A bacterial DUF2000 domain-containing protein is the target here, and a 91-residue minibinder is redesigned against it, one round at a time. Every structure and every verdict on binding below is computed, read from a modelled interface and never measured.

Target sequence: MLFDTKIALIIRDDLASWQKMNVAAFLASGIAASYPQSIGEPYEDASGNGYLRLIGQPILIYGADHAALARALDRALTRGVQPALYTEEMFSTTHDAANREVVRGVERENLNLVGLAIRAERKVIDKIVDKLKFHQ

Starting binder sequence: SYEESYRRLLPDVDVEGLSPLELAELLYQAMAKVIEEDPEEAFRNFYDYASAHNAIYELVEESDLTEEEREEVSEELNLVTDALEEILANQ

The two are predicted to dock like this:
Amino acid sequence: MLFDTKIALIIRDDLASWQKMNVAAFLASGIAASYPQSIGEPYEDASGNGYLRLIGQPILIYGADHAALARALDRALTRGVQPALYTEEMFSTTHDAANREVVRGVERENLNLVGLAIRAERKVIDKIVDKLKFHQ
Amino acid sequence: SYEESYRRLLPDVDVEGLSPLELAELLYQAMAKVIEEDPEEAFRNFYDYASAHNAIYELVEESDLTEEEREEVSEELNLVTDALEEILANQ
């Protein structure tokens, strides 16, 4: 089954494994918060315990270098797609407000991106992620 | 290498000398067939299909293809990506 939209994460290749997992988790939360229609039904086990919902469609995960991430951001913004982002400086902050200030102080073309998450119509996503390789 | 992936995925097909576009077309056709006939096998092959996709883009990067030729490969690899997404959705 194919969905009307795609969800893609683009993660910088040179991060440690724990950083990649952390960035992906935070980025996915941005998609979930911004696109509640992407969220599936609640879970319940055989004992009747309920669990939180998850994104209910596949997430495509790409690897990229700094230049490819910058290019993907430009492609997304040009096409009217608002991404979630993560910058390398955000690993060095101690709280959420500090993360916001780090980003606020940087022009778009100078962002030190380590990750992006996007959701849009399938063809729009295809153009944004064109030539990127899946993360392995 | 792409040869290792194709040898495992398509042992009866000689891929020597095939263009990136021909490789992408072959990959998509193989995936579509397995998805239809044996979705569990398609899921088991997921990483090999994804690796082959990546290897084709590596060949494109090393090539002197025109912009039009590169776009043709990308369009075919978008079909491969759609097939990968379908494998994930069917699990």

The starting binder lays two helices on the target. Along helix 3, H53 and N54 meet the target's F134, while Y57, E58 and E61 gather around its lysines K131 and K133. Along helix 4, D82 forms salt bridges with the target's K6 and R122, and E85 also pairs with R122. T81 and L84 rest against F134, L88 and A89 against P58. The target's side is thus a mix of greasy patches and positive charge, edged by its C-terminal tail, which ends at Q136. In each round, a swap that is predicted to help becomes part of the current lead; any other is dropped.

### Round 1: E61F

Problem: E61, on the binder's helix 3, forms a salt bridge with the target's K133. Briefly: E61F and predicted binding?

Solution: Impairs it, so the starting design stays the current lead. F61 lies against the target's K131 and K133, and the binder's E58 picks up a salt bridge with K133, but Y57 loses its contact there. The likely reason is charge: phenylalanine cannot pair with a lysine as glutamate does.

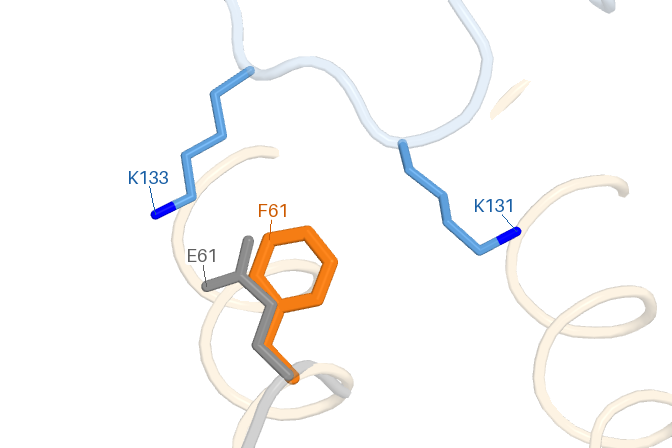
Close-up of E61F, with the old side chain in gray, the new one in orange and the target's K131 and K133 in blue. Only one of the repeated predictions is pictured each time, with dashes for its possible hydrogen bonds; the text follows the consensus of the predictions, so the two can differ.

### Round 2: A50N

Problem: A50, on helix 3, only grazes the target's F134 and Q136. Could I trouble you to assess whether A50N turns this into a better or a worse binder?

Solution: A much worse binder, by prediction, and the lead is unchanged. N50 does touch F134 and hydrogen-bonds to the backbone of the target's H135. Yet the binder's H53 and N54 lose their packing on F134, and Y57 loses its hydrogen bond to K131. The new polar contact probably doesn't repay those losses.

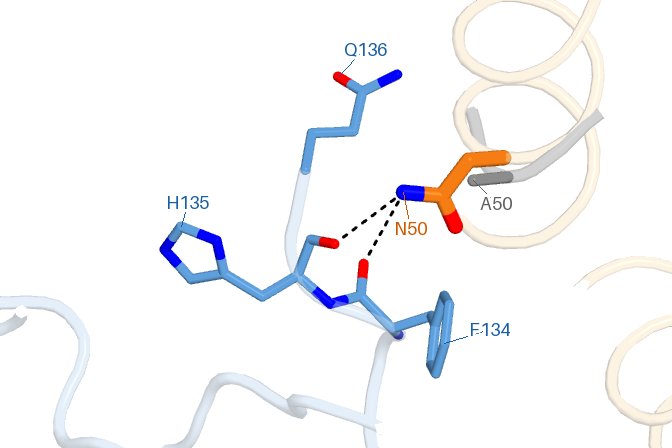
Close-up of A50N beside the target's F134, H135 and Q136.

### Round 3: Y57I/D82Q

Problem: Y57, on helix 3, packs on the target's K131 and K133 and hydrogen-bonds to the backbone of K131. D82, on helix 4, holds salt bridges with K6 and R122, though it sits near the like-charged D126. How would Y57I/D82Q change the binder's engagement with the target?

Solution: It is predicted to weaken engagement, and the lead stands. I57 still covers both lysines but has no hydrogen bond, while Q82 merely packs on the target's L2. Losing D82's negative charge opposite two positive residues is a plausible cause, but the two swaps can't be separated.

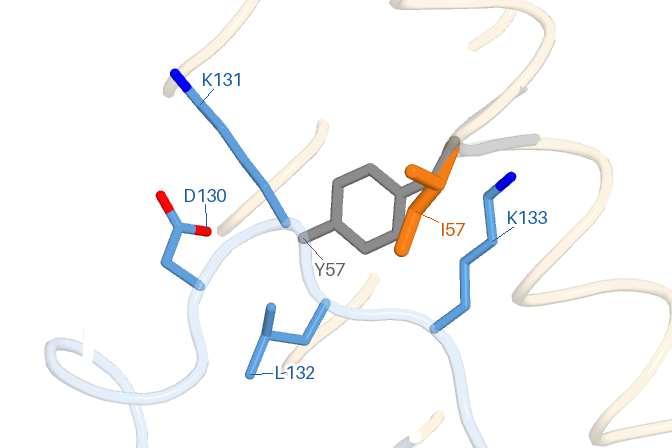
Close-up of Y57I, with the target's D130, K131, L132 and K133.

### Round 4: S51K/Y57F

Problem: S51, on helix 3, barely reaches the target's Q136. Y57 again starts with its packing on K131 and K133 and its hydrogen bond to the K131 backbone. What does S51K/Y57F do to the modelled strength of the complex?

Solution: Weakens it greatly, so the lead is kept. K51 makes no more of Q136 than serine did. F57 packs on K131 only, and without a hydroxyl it can't make the old hydrogen bond. That may contribute, but the pair was tested together and neither swap can be blamed alone.

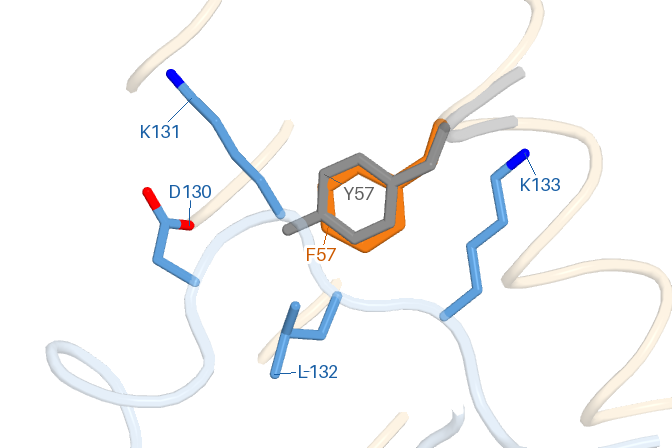
Close-up of Y57F, with the target's D130, K131, L132 and K133.

### Round 5: H53M

Problem: H53, on helix 3, packs on the target's F134. Briefly: H53M and predicted binding?

Solution: Impairs it, and the lead holds. M53 still packs on F134, but Y57's hydrogen bond to K131 disappears. A flexible, non-aromatic side chain may simply be a poorer partner for the phenylalanine ring than histidine is.

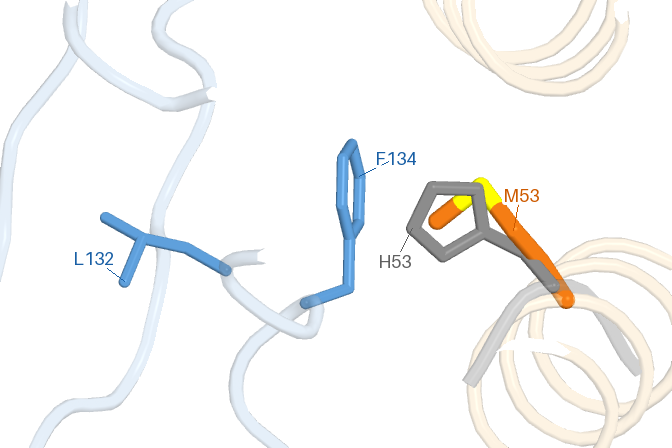
Close-up of H53M beside the target's L132 and F134.

### Round 6: Y57W

Problem: Y57 still packs on the target's K131 and K133, with its hydrogen bond to the K131 backbone. Could I trouble you to assess whether Y57W makes a better or a worse binder?

Solution: A better binder, by prediction, and Y57W joins the current lead. W57 gives up the hydrogen bond but keeps both lysines covered. The binder's R70 also moves against K131, a like-charged neighbor. The gain probably comes from tryptophan's large aromatic surface lying over the lysine side chains.

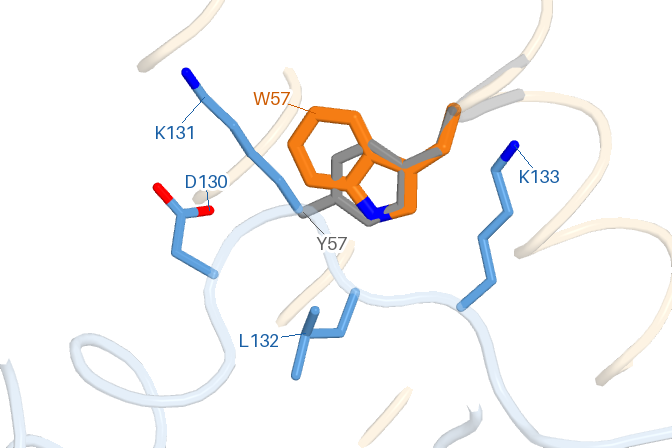
Close-up of Y57W, with the target's D130, K131, L132 and K133.

### Round 7: E86D

Problem: E86, on helix 4, just brushes the target's M1. How would E86D change the binder's engagement with the target?

Solution: It is predicted to leave engagement about unchanged, so the lead remains. D86 hydrogen-bonds to the backbone of M1, yet this extra contact at the very start of the target chain doesn't register as a benefit. The contacts don't say why.

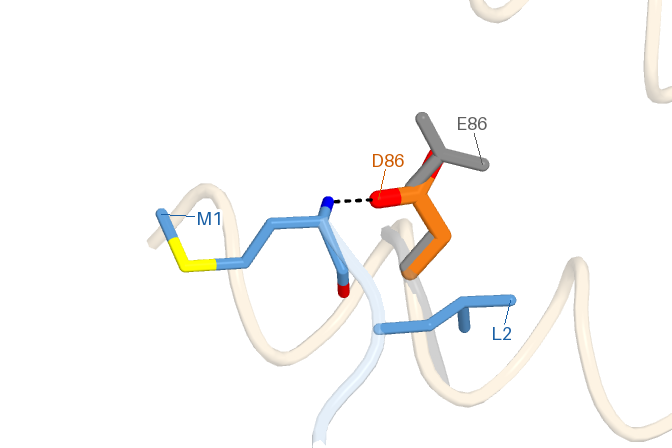
Close-up of E86D beside the target's M1 and L2.

### Round 8: E58D

Problem: E58, on helix 3, makes only slight contact with the target's K133 in the current lead. What does E58D do to the predicted strength of the complex?

Solution: Nothing notable, and the lead is unchanged. D58 forms a salt bridge with K133, but E61 already offers that lysine a negative charge, so a second partner may add little.

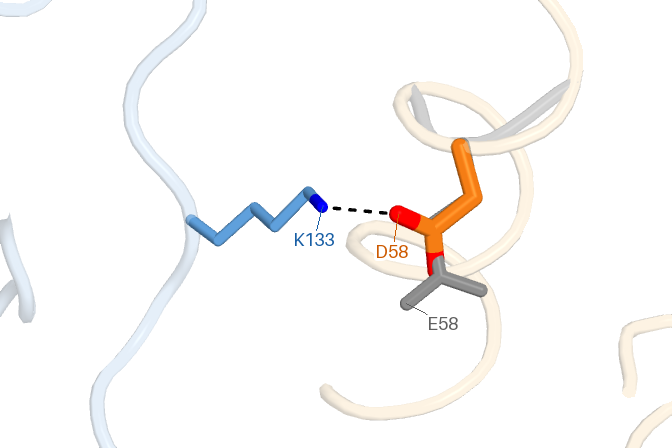
Close-up of E58D beside the target's K133.

### Round 9: L18M

Problem: L18 sits in a binder loop and has no steady contact with the target. Briefly: L18M and predicted binding?

Solution: No real effect; the lead stays. M18 doesn't reach the target either, though D82 now touches the target's L2. One greasy side chain replaces another away from the interface, so little change is unsurprising.

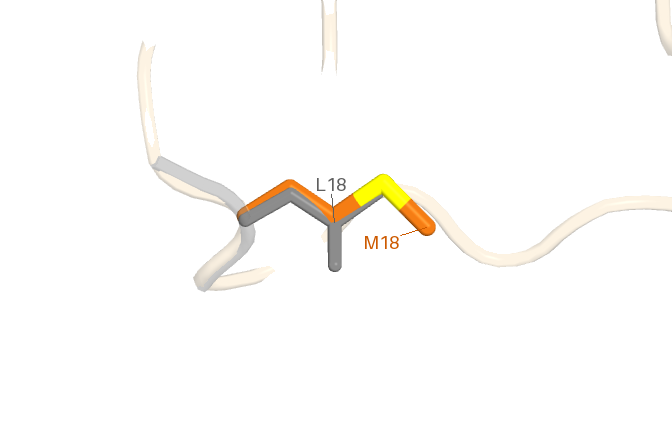
Close-up of L18M, where no target residue is close enough to be drawn.

### Round 10: A50Q/T81S

Problem: A50 now packs on the target's F134, and T81, on helix 4, packs on L60 and F134. Could I trouble you to assess whether A50Q/T81S makes a better or a worse binder?

Solution: A better binder, by prediction, and both swaps enter the current lead. Q50 packs on F134 and Q136 and hydrogen-bonds to Q136, which also gains a hydrogen bond from the backbone of the binder's Y47. S81 makes only light contact. Glutamine's longer polar side chain seems a likely source of the gain, but the swaps came together, so T81S can't be ruled in or out.

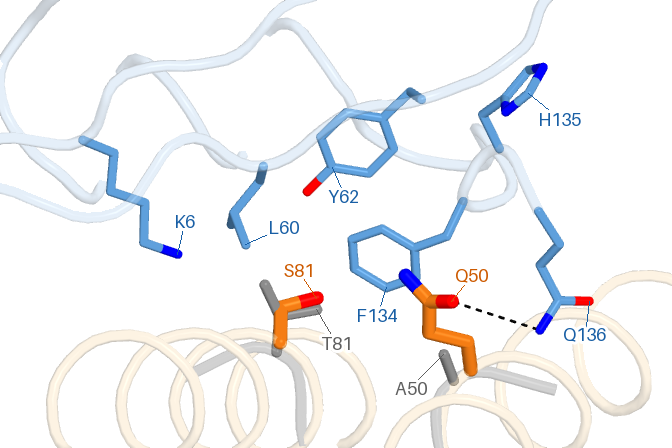
Close-up of A50Q and T81S, with the target's K6, L60, Y62, F134, H135 and Q136.

### Round 11: H53F/E86S

Problem: H53 packs on the target's F134, and E86 barely meets M1. How would H53F/E86S change the binder's engagement with the target?

Solution: It is expected to leave engagement much as it was, so the lead is kept. F53 still packs on F134, S86 grazes L2, and R70 gains a salt bridge with the target's D130. One aromatic ring replacing another at position 53 may explain the small change, though E86S could mask an effect.

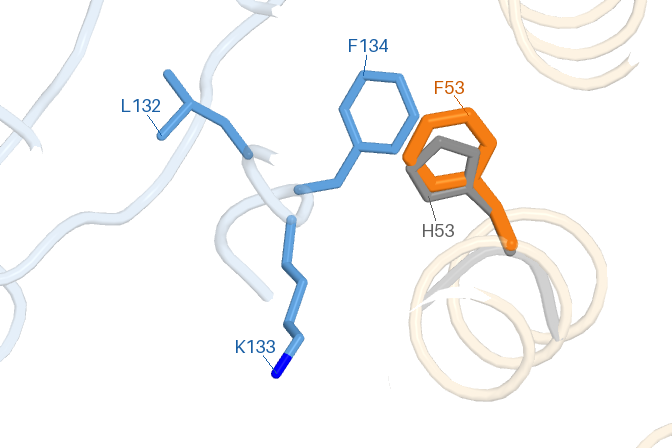
Close-up of H53F, with the target's L132, K133 and F134.

### Round 12: Q50Y

Problem: Q50 packs on the target's F134 and Q136 and hydrogen-bonds to Q136. What does Q50Y do to the predicted strength of the complex?

Solution: Weakens it greatly, and the lead stands. Y50 packs on F134 and H135 and hydrogen-bonds to the H135 backbone, but Q136 loses its contacts with positions 47, 50 and 51 of the binder. Tyrosine's bulk probably disturbs the arrangement around that last target residue.

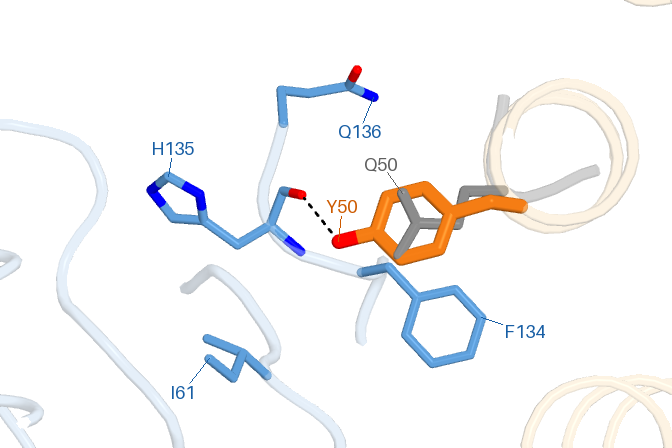
Close-up of Q50Y, with the target's I61, F134, H135 and Q136.

### Round 13: R44A

Problem: R44, on helix 3, has no steady contact with the target. Briefly: R44A and predicted binding?

Solution: No clear effect, so the lead remains. A44 touches nothing on the target either, which fits a position outside the interface.

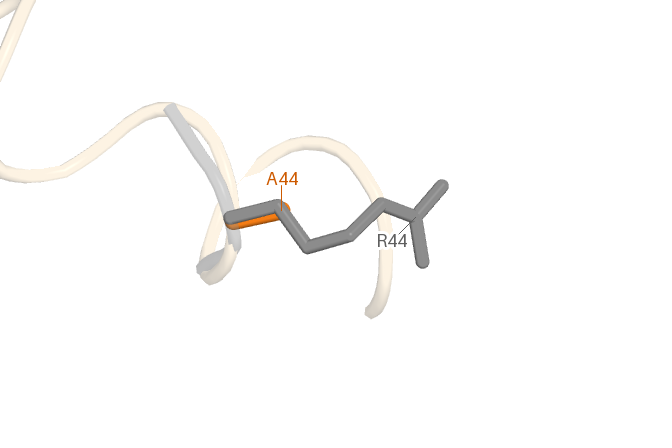
Close-up of R44A, where no target residue is close enough to be drawn.

### Round 14: E85M

Problem: E85, on helix 4, packs on the target's P58 and forms a salt bridge with R122. Could I trouble you to assess whether E85M makes a better or a worse binder?

Solution: Neither; it is predicted to stay comparable, and the lead is unchanged. M85 spreads over the target's F3, K6, P58 and L60, while the salt bridge to R122 goes. Wider greasy contact appears to offset the lost charge pair.

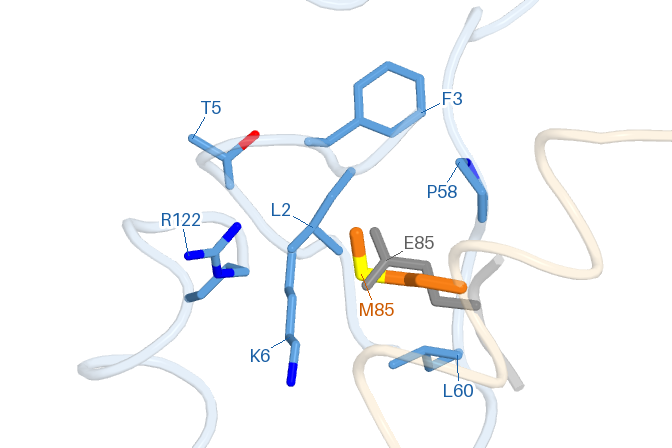
Close-up of E85M, with the target's L2, F3, T5, K6, P58, L60 and R122.

### Round 15: E58N/D82E

Problem: E58 now packs on the target's K133 and forms a salt bridge with it. D82 holds its salt bridges with K6 and R122. How would E58N/D82E change the binder's engagement with the target?

Solution: It is predicted to weaken engagement, and the lead holds. N58 keeps only a hydrogen bond to K133, and E82 packs on L2 with neither salt bridge. Lost charge pairing is the likely theme, although the two swaps can't be told apart.

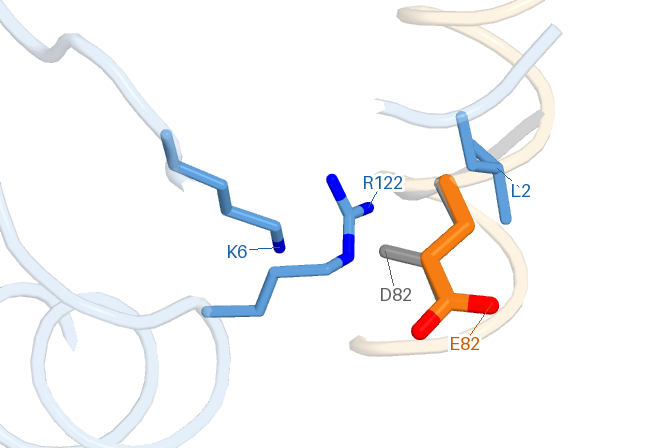
Close-up of D82E, with the target's L2, K6 and R122.

### Round 16: Y47F

Problem: Y47, on helix 3, packs on the target's Q136, and its backbone hydrogen-bonds there too. What does Y47F do to the predicted strength of the complex?

Solution: Nothing notable, so the lead stays. F47 keeps both contacts. The hydrogen bond comes from the backbone, so losing the side chain's hydroxyl should matter little.

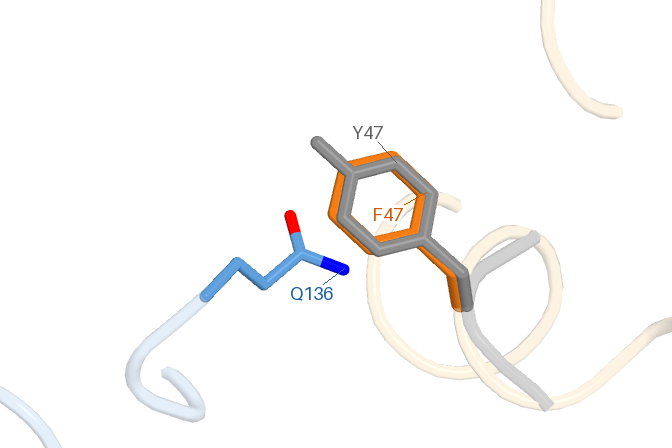
Close-up of Y47F beside the target's Q136.

### The final design

The overall best is the lead set in round 10, carrying A50Q, Y57W and T81S. It is predicted to bind better than the starting design.

Final binder sequence: SYEESYRRLLPDVDVEGLSPLELAELLYQAMAKVIEEDPEEAFRNFYDYQSAHNAIWELVEESDLTEEEREEVSEELNLVSDALEEILANQ

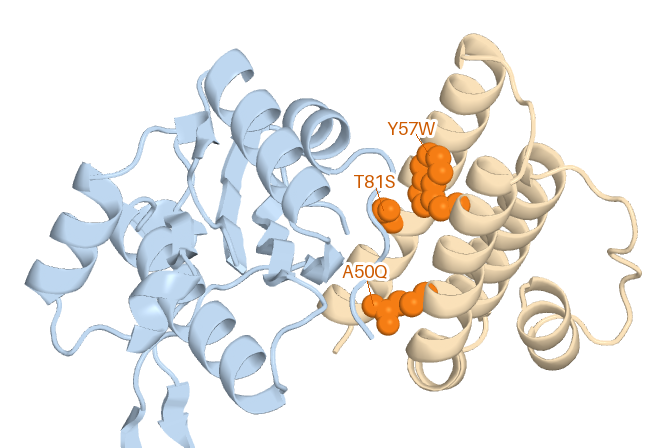
The whole final complex, with the target in pale blue, the binder in pale orange and the side chains that differ from the start as orange spheres.

### What this target wants from a binder

Problem: Which positions carry the interface, and what does each need?

Solution: The predictions favor a broad aromatic residue at position 57, over the target's K131 and K133. Tryptophan outdoes tyrosine there, while isoleucine and phenylalanine appear only in weaker pairs. Position 50 favors glutamine, which reaches Q136, with the caveat that it arrived alongside T81S; asparagine and tyrosine both fare far worse. At 53, facing F134, an aromatic side chain looks safer than methionine.

Negative charge belongs opposite the target's positive residues. E61 should stay acidic for K133, and at 58 aspartate serves about as well as glutamate. D82 is best left alone: both replacements lose its salt bridges to K6 and R122 and look worse, though each was tested with a second swap. Position 85 is more tolerant, accepting either a charge pair or greasy packing.

What to avoid is a new contact that costs its neighbors theirs, as at position 50. Swaps at 18 and 44, away from the target, promise little change in predicted binding.